Engineer: The surface this minibinder covers is a largely nonpolar stretch of helices and adjoining loop on nucleoid-associated protein E5P1_00814, from Burkholderiales.

Target: MKQMPGLLSKLSQMQKRMEAAQAEIAAMTFEGTAANNLVTVTITGAGELKRVNYDASLKSEDLETLGDLVVVAVANANARKEEASKAKLGSLAAGLIPFGMKVPGLG

Starting binder, 77 residues: STVNLNGGNPTDQELELILDEIKEILYDHFKTTPPEIKRKQEKEARKLIRQLRRSLKKSDYPEVVKLVIKLLKFALQ

This is the structural model for those sequences.
Amino acid sequence: MKQMPGLLSKLSQMQKRMEAAQAEIAAMTFEGTAANNLVTVTITGAGELKRVNYDASLKSEDLETLGDLVVVAVANANARKEEASKAKLGSLAAGLIPFGMKVPGLG
Amino acid sequence: STVNLNGGNPTDQELELILDEIKEILYDHFKTTPPEIKRKQEKEARKLIRQLRRSLKKSDYPEVVKLVIKLLKFALQ
């Protein structure tokens, strides 16, 4: 029989680690690209667009096309942010698995 | 021993085992709860377990941990 207060203490530490990881992710930057890296954007995990960069070869493109490429690049950056967020938070959530694996080691 | 190493994230099977453990802990708690408050507490616990199951299915791990803590504190009263 495991001590309930010790388990609660461990889970509270996990909660703090998840809150810290969420804050860390929000402060991180993620790059997204479009048109074979001719358009790149940088976003924060909190959703702030920090930079848009165009390759000089795009000077002849119309504004609507450039805008569409930025939308694609931002979607790409957001996908990378979501991937990193799930990996980081999921890794911390793996600490719950021993809690649920009580049955195999018990009589 | 893990059933699935899907990027290090818990599998659905592992998450269901966590839910079963929490239900066992609450069941033991309610055996000793005075009848006049038991019905209200059981209603609240079932609501939190439904929220926990939804959060597990969405892989909303911060919410999962928050709800597990809330449920265990409930059982320590």
């Amino acid at each position: 029989m495991k001590q309930m207060p010790g388990l609660l203490s461990k889970l509270s530490q996990m909660q703090k680690r998840m809150e810290a990881a969420q804050a860390e992710i929000a402060a991180m930057t993620f790059e997204g690209t479009a048109a074979n890296n001719l358009v790149t954007v940088t976003i924060t995990g909190a959703g702030e667009l920090k930079r848009v960069n165009y390759d000089a070869s795009l000077k002849s493109e119309d504004l609507e096309t450039l805008g569409d490429l930025v939308v694609v690049a931002v979607a790409n950056a957001n996908a990378r942010k979501e991937e990193a967020s799930k990996a980081k938070l999921g890794s911390l959530a793996a600490g719950l698995i021993p809690f649920g694996m009580k049955v195999p080691g018990l009589g | 021993s893990t059933v699935n190493l899907n990027g290090g994230n818990p599998t659905d099977q592992e998450l269901e085992l966590i839910l079963d453990e929490i239900k066992e802990i609450l069941y033991d708690h309610f055996k000793t709860t005075p009848p006049e408050i038991k019905r209200k507490q059981e209603k609240e616990a079932r609501k939190l377990i439904r929220q926990l199951r939804r959060s597990l299915k969405k892989s909303d791990y911060p919410e999962v941990v928050k709800l597990v803590i809330k449920l265990l504190k409930f059982a320590l009263q």

Analyst: Every structure and outcome here is computed rather than measured.

Engineer: Is binding better after I18A?

Analyst: No, it's predicted to be worse. Ile18, in the binder's first helix, rests against target Leu96 and Phe99. With alanine no reliable pose emerges, perhaps because a methyl group cannot reach those nonpolar partners.

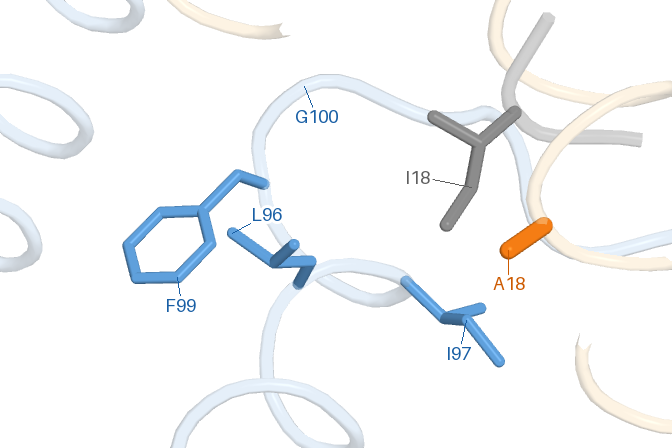
I18A near target Leu96 and Phe99, with the old side chain gray, the new one orange and target residues blue. The close-ups each come from a single predicted structure, whose polar contacts are dashed; only those that persist from model to model count as bonds in the text.

Engineer: Does combining I18A, T33S and E42K improve on the running best?

Analyst: No, predicted binding declines, and the placement is uncertain. The binder's loop residue Thr33 and second-helix Glu42 have no steady target contacts to lose, so I18A is the likely cause.

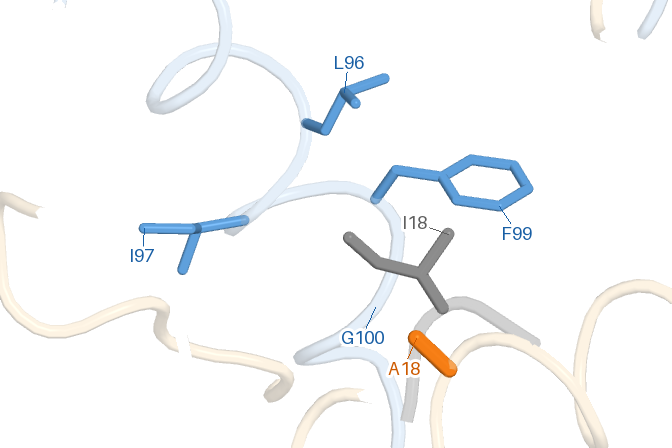
I18A near target Leu96 and Phe99, overlaid on the earlier pose.

Engineer: Do L17K, I18A and E42R favour binding or disfavour it?

Analyst: They disfavour it in the prediction, again without a dependable pose. L17K puts a charge where the binder touches target Gly100, but its effect cannot be separated from the others.

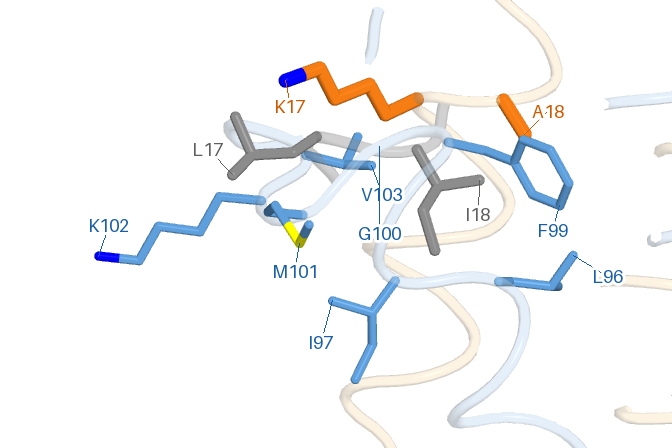
I18A and L17K near target Leu96, Phe99 and Gly100.

Engineer: Is binding better after Y61I?

Analyst: No, it's modelled as worse. Tyr61, in the binder's third helix, spans target Met18, Leu89, Gly90 and Ala93. Isoleucine gives no convincing pose, plausibly because it lacks the ring's reach across both target helices.

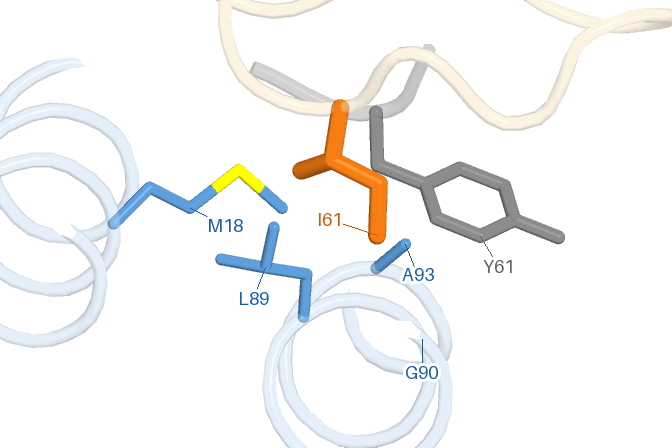
Y61I near target Met18, Leu89, Gly90 and Ala93, overlaid on the earlier pose.

Engineer: Does the P62Y variant improve on the running best?

Analyst: No, computed binding declines. Binder Pro62 nestles against target Met18, Gln22 and Leu89. Tyrosine leaves the placement unresolved and may be too bulky here.

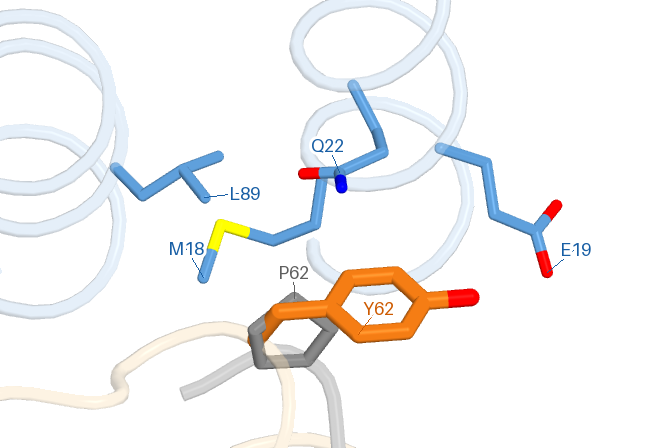
P62Y near target Met18, Gln22 and Leu89.

Engineer: Does E21K favour binding or disfavour it?

Analyst: Neither, it seems from the prediction. Binder Lys21 keeps glutamate's contact with target Phe99 and adds target Met1, while binder Leu72 picks up target Leu8 and Phe99. These extra contacts bring no evident benefit, and the mutation is dropped.

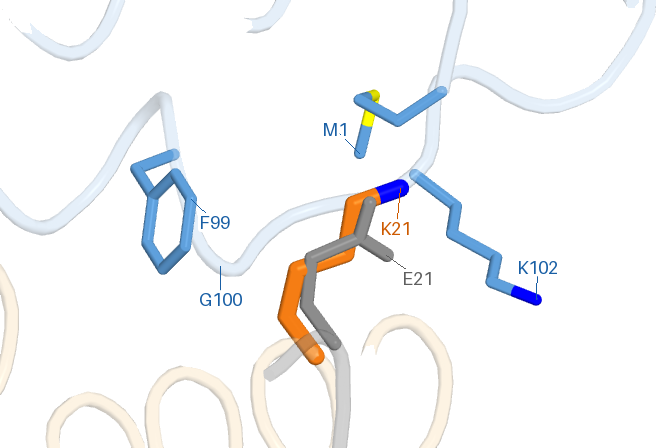
E21K near target Met1 and Phe99.

Engineer: Is binding better after V65N?

Analyst: No, it's expected to be worse. Binder Val65 sits against target Met14, Gln15 and Met18. Asparagine yields no trustworthy pose, probably because burying a polar amide beside methionines is costly.

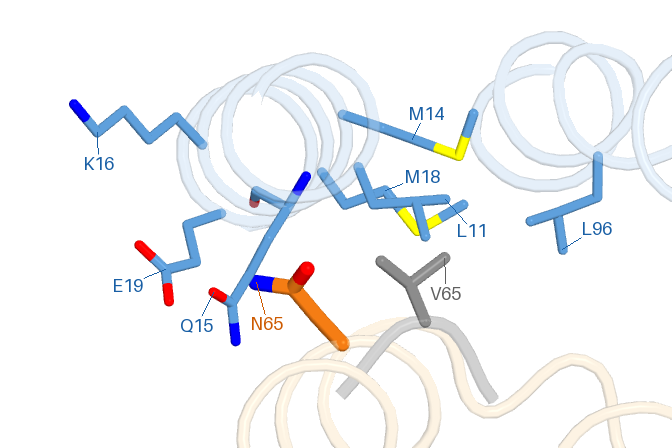
V65N near target Met14, Gln15 and Met18, overlaid on the earlier pose.

Engineer: Do I18V, P35E and S55V together improve binding?

Analyst: No, predicted binding declines, with no settled pose. Valine shortens the binder side chain facing target Leu96 and Phe99, while binder Pro35 and Ser55, in the second helix, have no steady target contacts. No single mutation can be blamed.

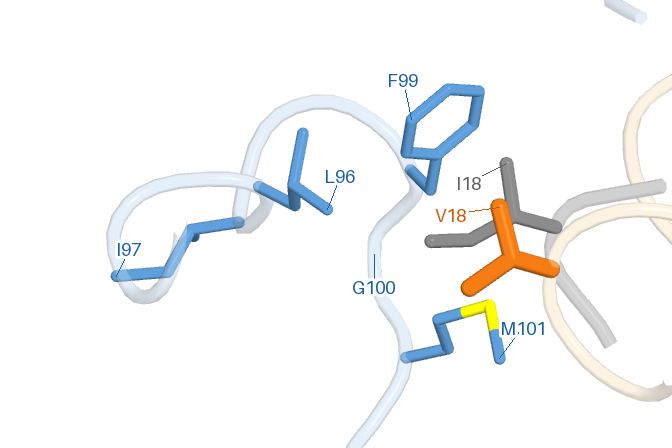
I18V near target Leu96 and Phe99.

Engineer: Does V68M favour binding or disfavour it?

Analyst: It favours predicted binding, and this variant replaces the start as the running best. Binder Met68 touches target Leu11, as valine does, but the pose shifts. Binder Thr11, Ser59 and Leu72 gain target Ala93, Lys86 and Leu8 respectively. Binder Asn9 leaves target Gly90, and binder Pro10 leaves target Ala93 and Ile97. The longer, flexible side chain may let the helices seat better.

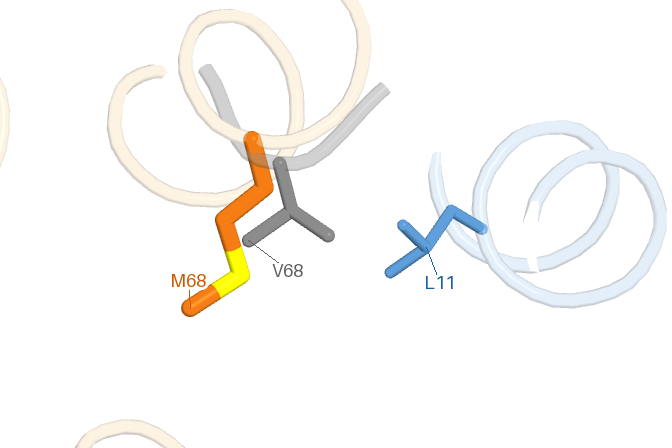
V68M beside target Leu11.

Engineer: On that background, is binding better after I69S?

Analyst: No, it's computed to be worse. Binder Ile69 lies against target Leu11 and Gln15, whereas serine offers only a hydrogen bond to that glutamine. The pose shifts, and binder Thr11 loses target Ala93. The bond apparently cannot replace nonpolar packing.

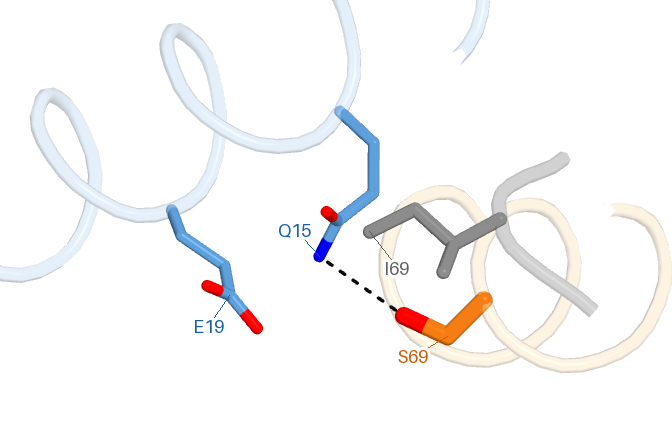
I69S near target Gln15 and Glu19, with the old binder overlaid on the new pose.

Engineer: Does T11A improve on the running best?

Analyst: Yes, predicted binding improves, and T11A is kept. Binder Thr11 hydrogen-bonds to the backbone of target Gly90 and touches target Ala93; alanine simply rests on that glycine. Binder Glu14 gains target Ala94, while binder Lys73 loses target Leu8. A small side chain may fit better over the flat surface that glycine leaves.

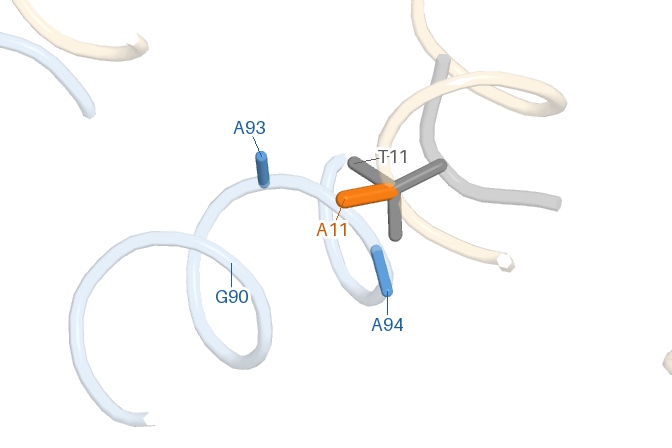
T11A near target Gly90, Ala93 and Ala94.

Engineer: Do P10K, E24M and D28G favour binding or disfavour it?

Analyst: Neither, as modelled, so none is kept. Binder Lys10 leans on target Ala94, which proline only grazes, and binder positions 24 and 28 make no lasting target contact before or after.

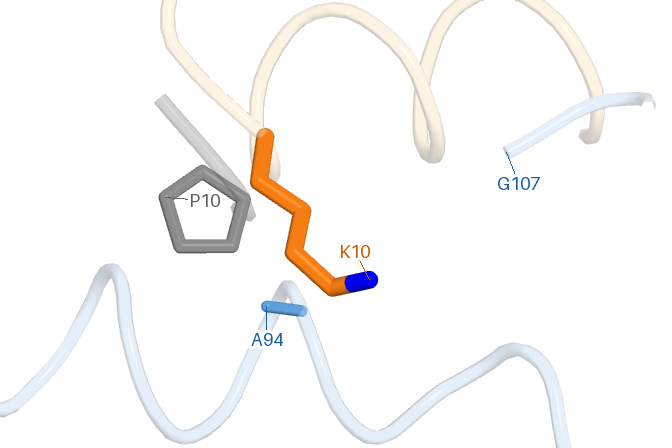
P10K near target Ala94 and Gly107.

Engineer: Is binding better after I22L?

Analyst: No, it's predicted to be worse. Binder Ile22 brushes target Leu7, while leucine brushes target Leu11. The pose shifts, separating binder Glu14, Ser59 and Val65 from target Ala94, Lys86 and Leu11 respectively. Branching here may affect how the whole binder sits.

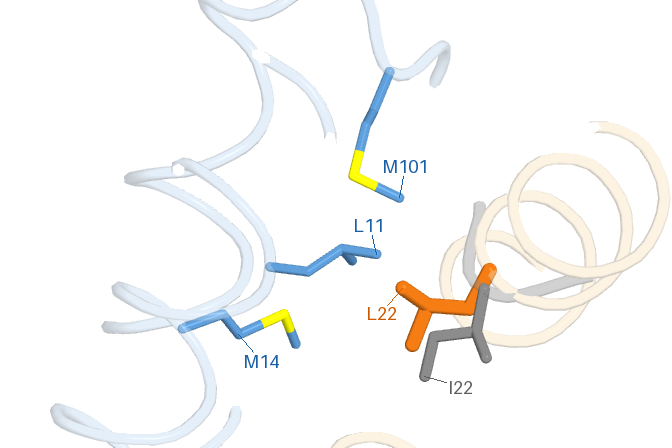
I22L near target Leu11 and Met14, with the old binder overlaid on the new pose.

Engineer: Does the variant with V3F, E14Y and E21G improve binding?

Analyst: No, computed binding declines. The binder adopts a different pose, its residue 14 meeting target Ala93 instead of Ala94. Binder positions 3 and 21 lack steady target contacts in either design. Tyrosine's bulk may be responsible, but it isn't tested alone.

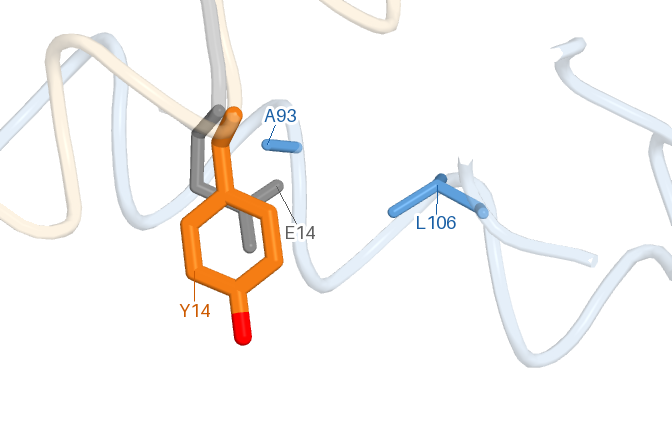
E14Y near target Ala93 and Leu106, with the old binder overlaid on the new pose.

Engineer: Does E24M alone favour binding or disfavour it?

Analyst: Neither, the prediction suggests. At binder position 24, neither side chain steadily engages the target. Binder Glu14 gains target Ile97, but the running best stands.

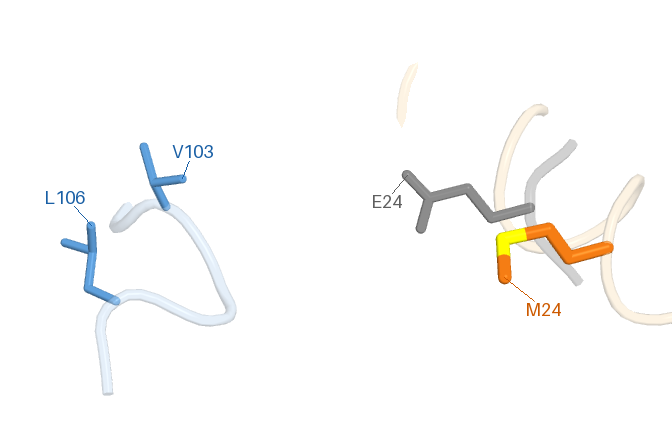
E24M with target Val103 and Leu106.

Engineer: Is binding better after E14T, I18V and F74I?

Analyst: Yes, it's predicted to be better, and all three carry forward. Binder Thr14 keeps the contact with target Ala94, hydrogen-bonds to its backbone and reaches target Leu96. Binder Val18 retains target Leu96 and adds Pro98, while binder position 74 has no steady contact either way. Short, branched side chains may suit the place where the target helix gives way to loop. No mutation earns sole credit, and I18V also appears in an earlier losing variant, so its context may matter.

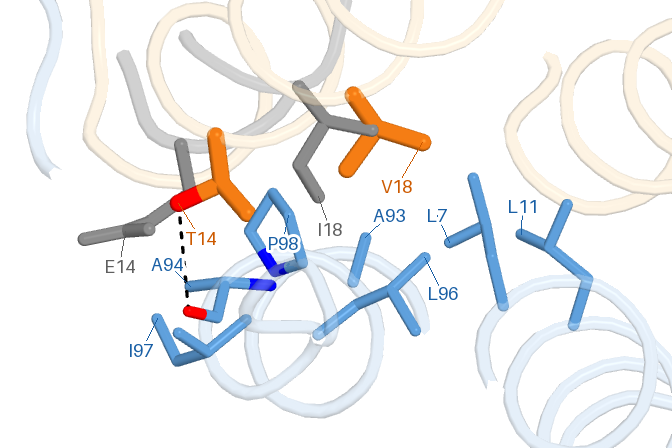
I18V and E14T near target Ala94, Leu96 and Pro98.

Engineer: Does Y61M improve on the running best?

Analyst: No, predicted binding declines sharply. Methionine keeps target Met18 but loses the ring's contacts with target Leu89, Gly90 and Ala93. Binder Thr14 also loses its hydrogen bond to target Ala94. As with Y61I, the bridge between target helices seems to matter.

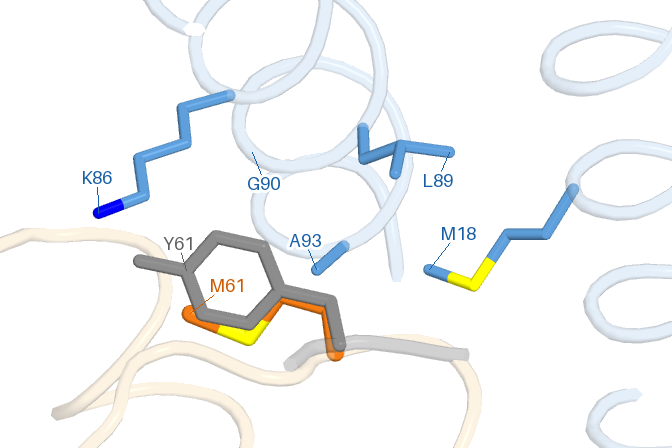
Y61M near target Met18, Leu89, Gly90 and Ala93.

Engineer: Which design is best overall?

Analyst: The one carrying T11A, E14T, I18V, V68M and F74I. Its predicted binding is far better than the start's, and its interface is confidently modelled.

Final binder: STVNLNGGNPADQTLELVLDEIKEILYDHFKTTPPEIKRKQEKEARKLIRQLRRSLKKSDYPEVVKLMIKLLKIALQ

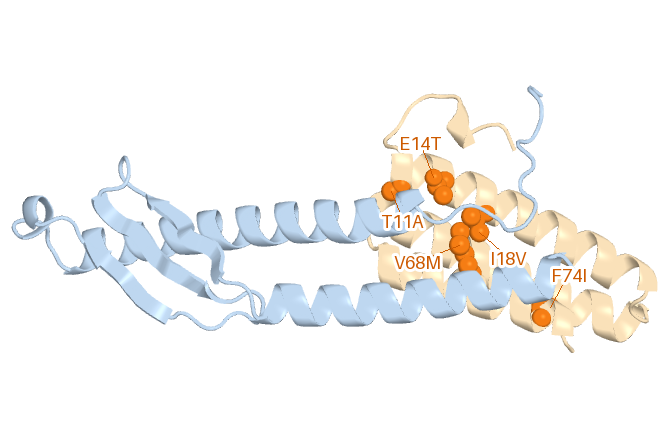
The final complex, with the target pale blue, the binder pale orange and side chains that differ from the start as orange spheres.

Engineer: What does this target want from a binder?

Analyst: The predictions favour a largely nonpolar face on the binder's third helix. Tyr61 bridges the target helices, with compact Pro62 and Val65 nearby, while binder Met68, Ile69, Leu72 and Leu76 cover target Met4, Leu7, Leu8 and Leu11.

On the binder's first helix, they favour small Ala11 against target Gly90 and, as part of a combination, binder Thr14 bonding to the target backbone with binder Val18 against target Leu96 and Pro98.

In the binder, they argue against swapping the ring at 61 for isoleucine or methionine, and against tyrosine at 62, small polar residues at 65 or 69, alanine at 18 and leucine at 22. An added contact or hydrogen bond does not by itself ensure better predicted binding.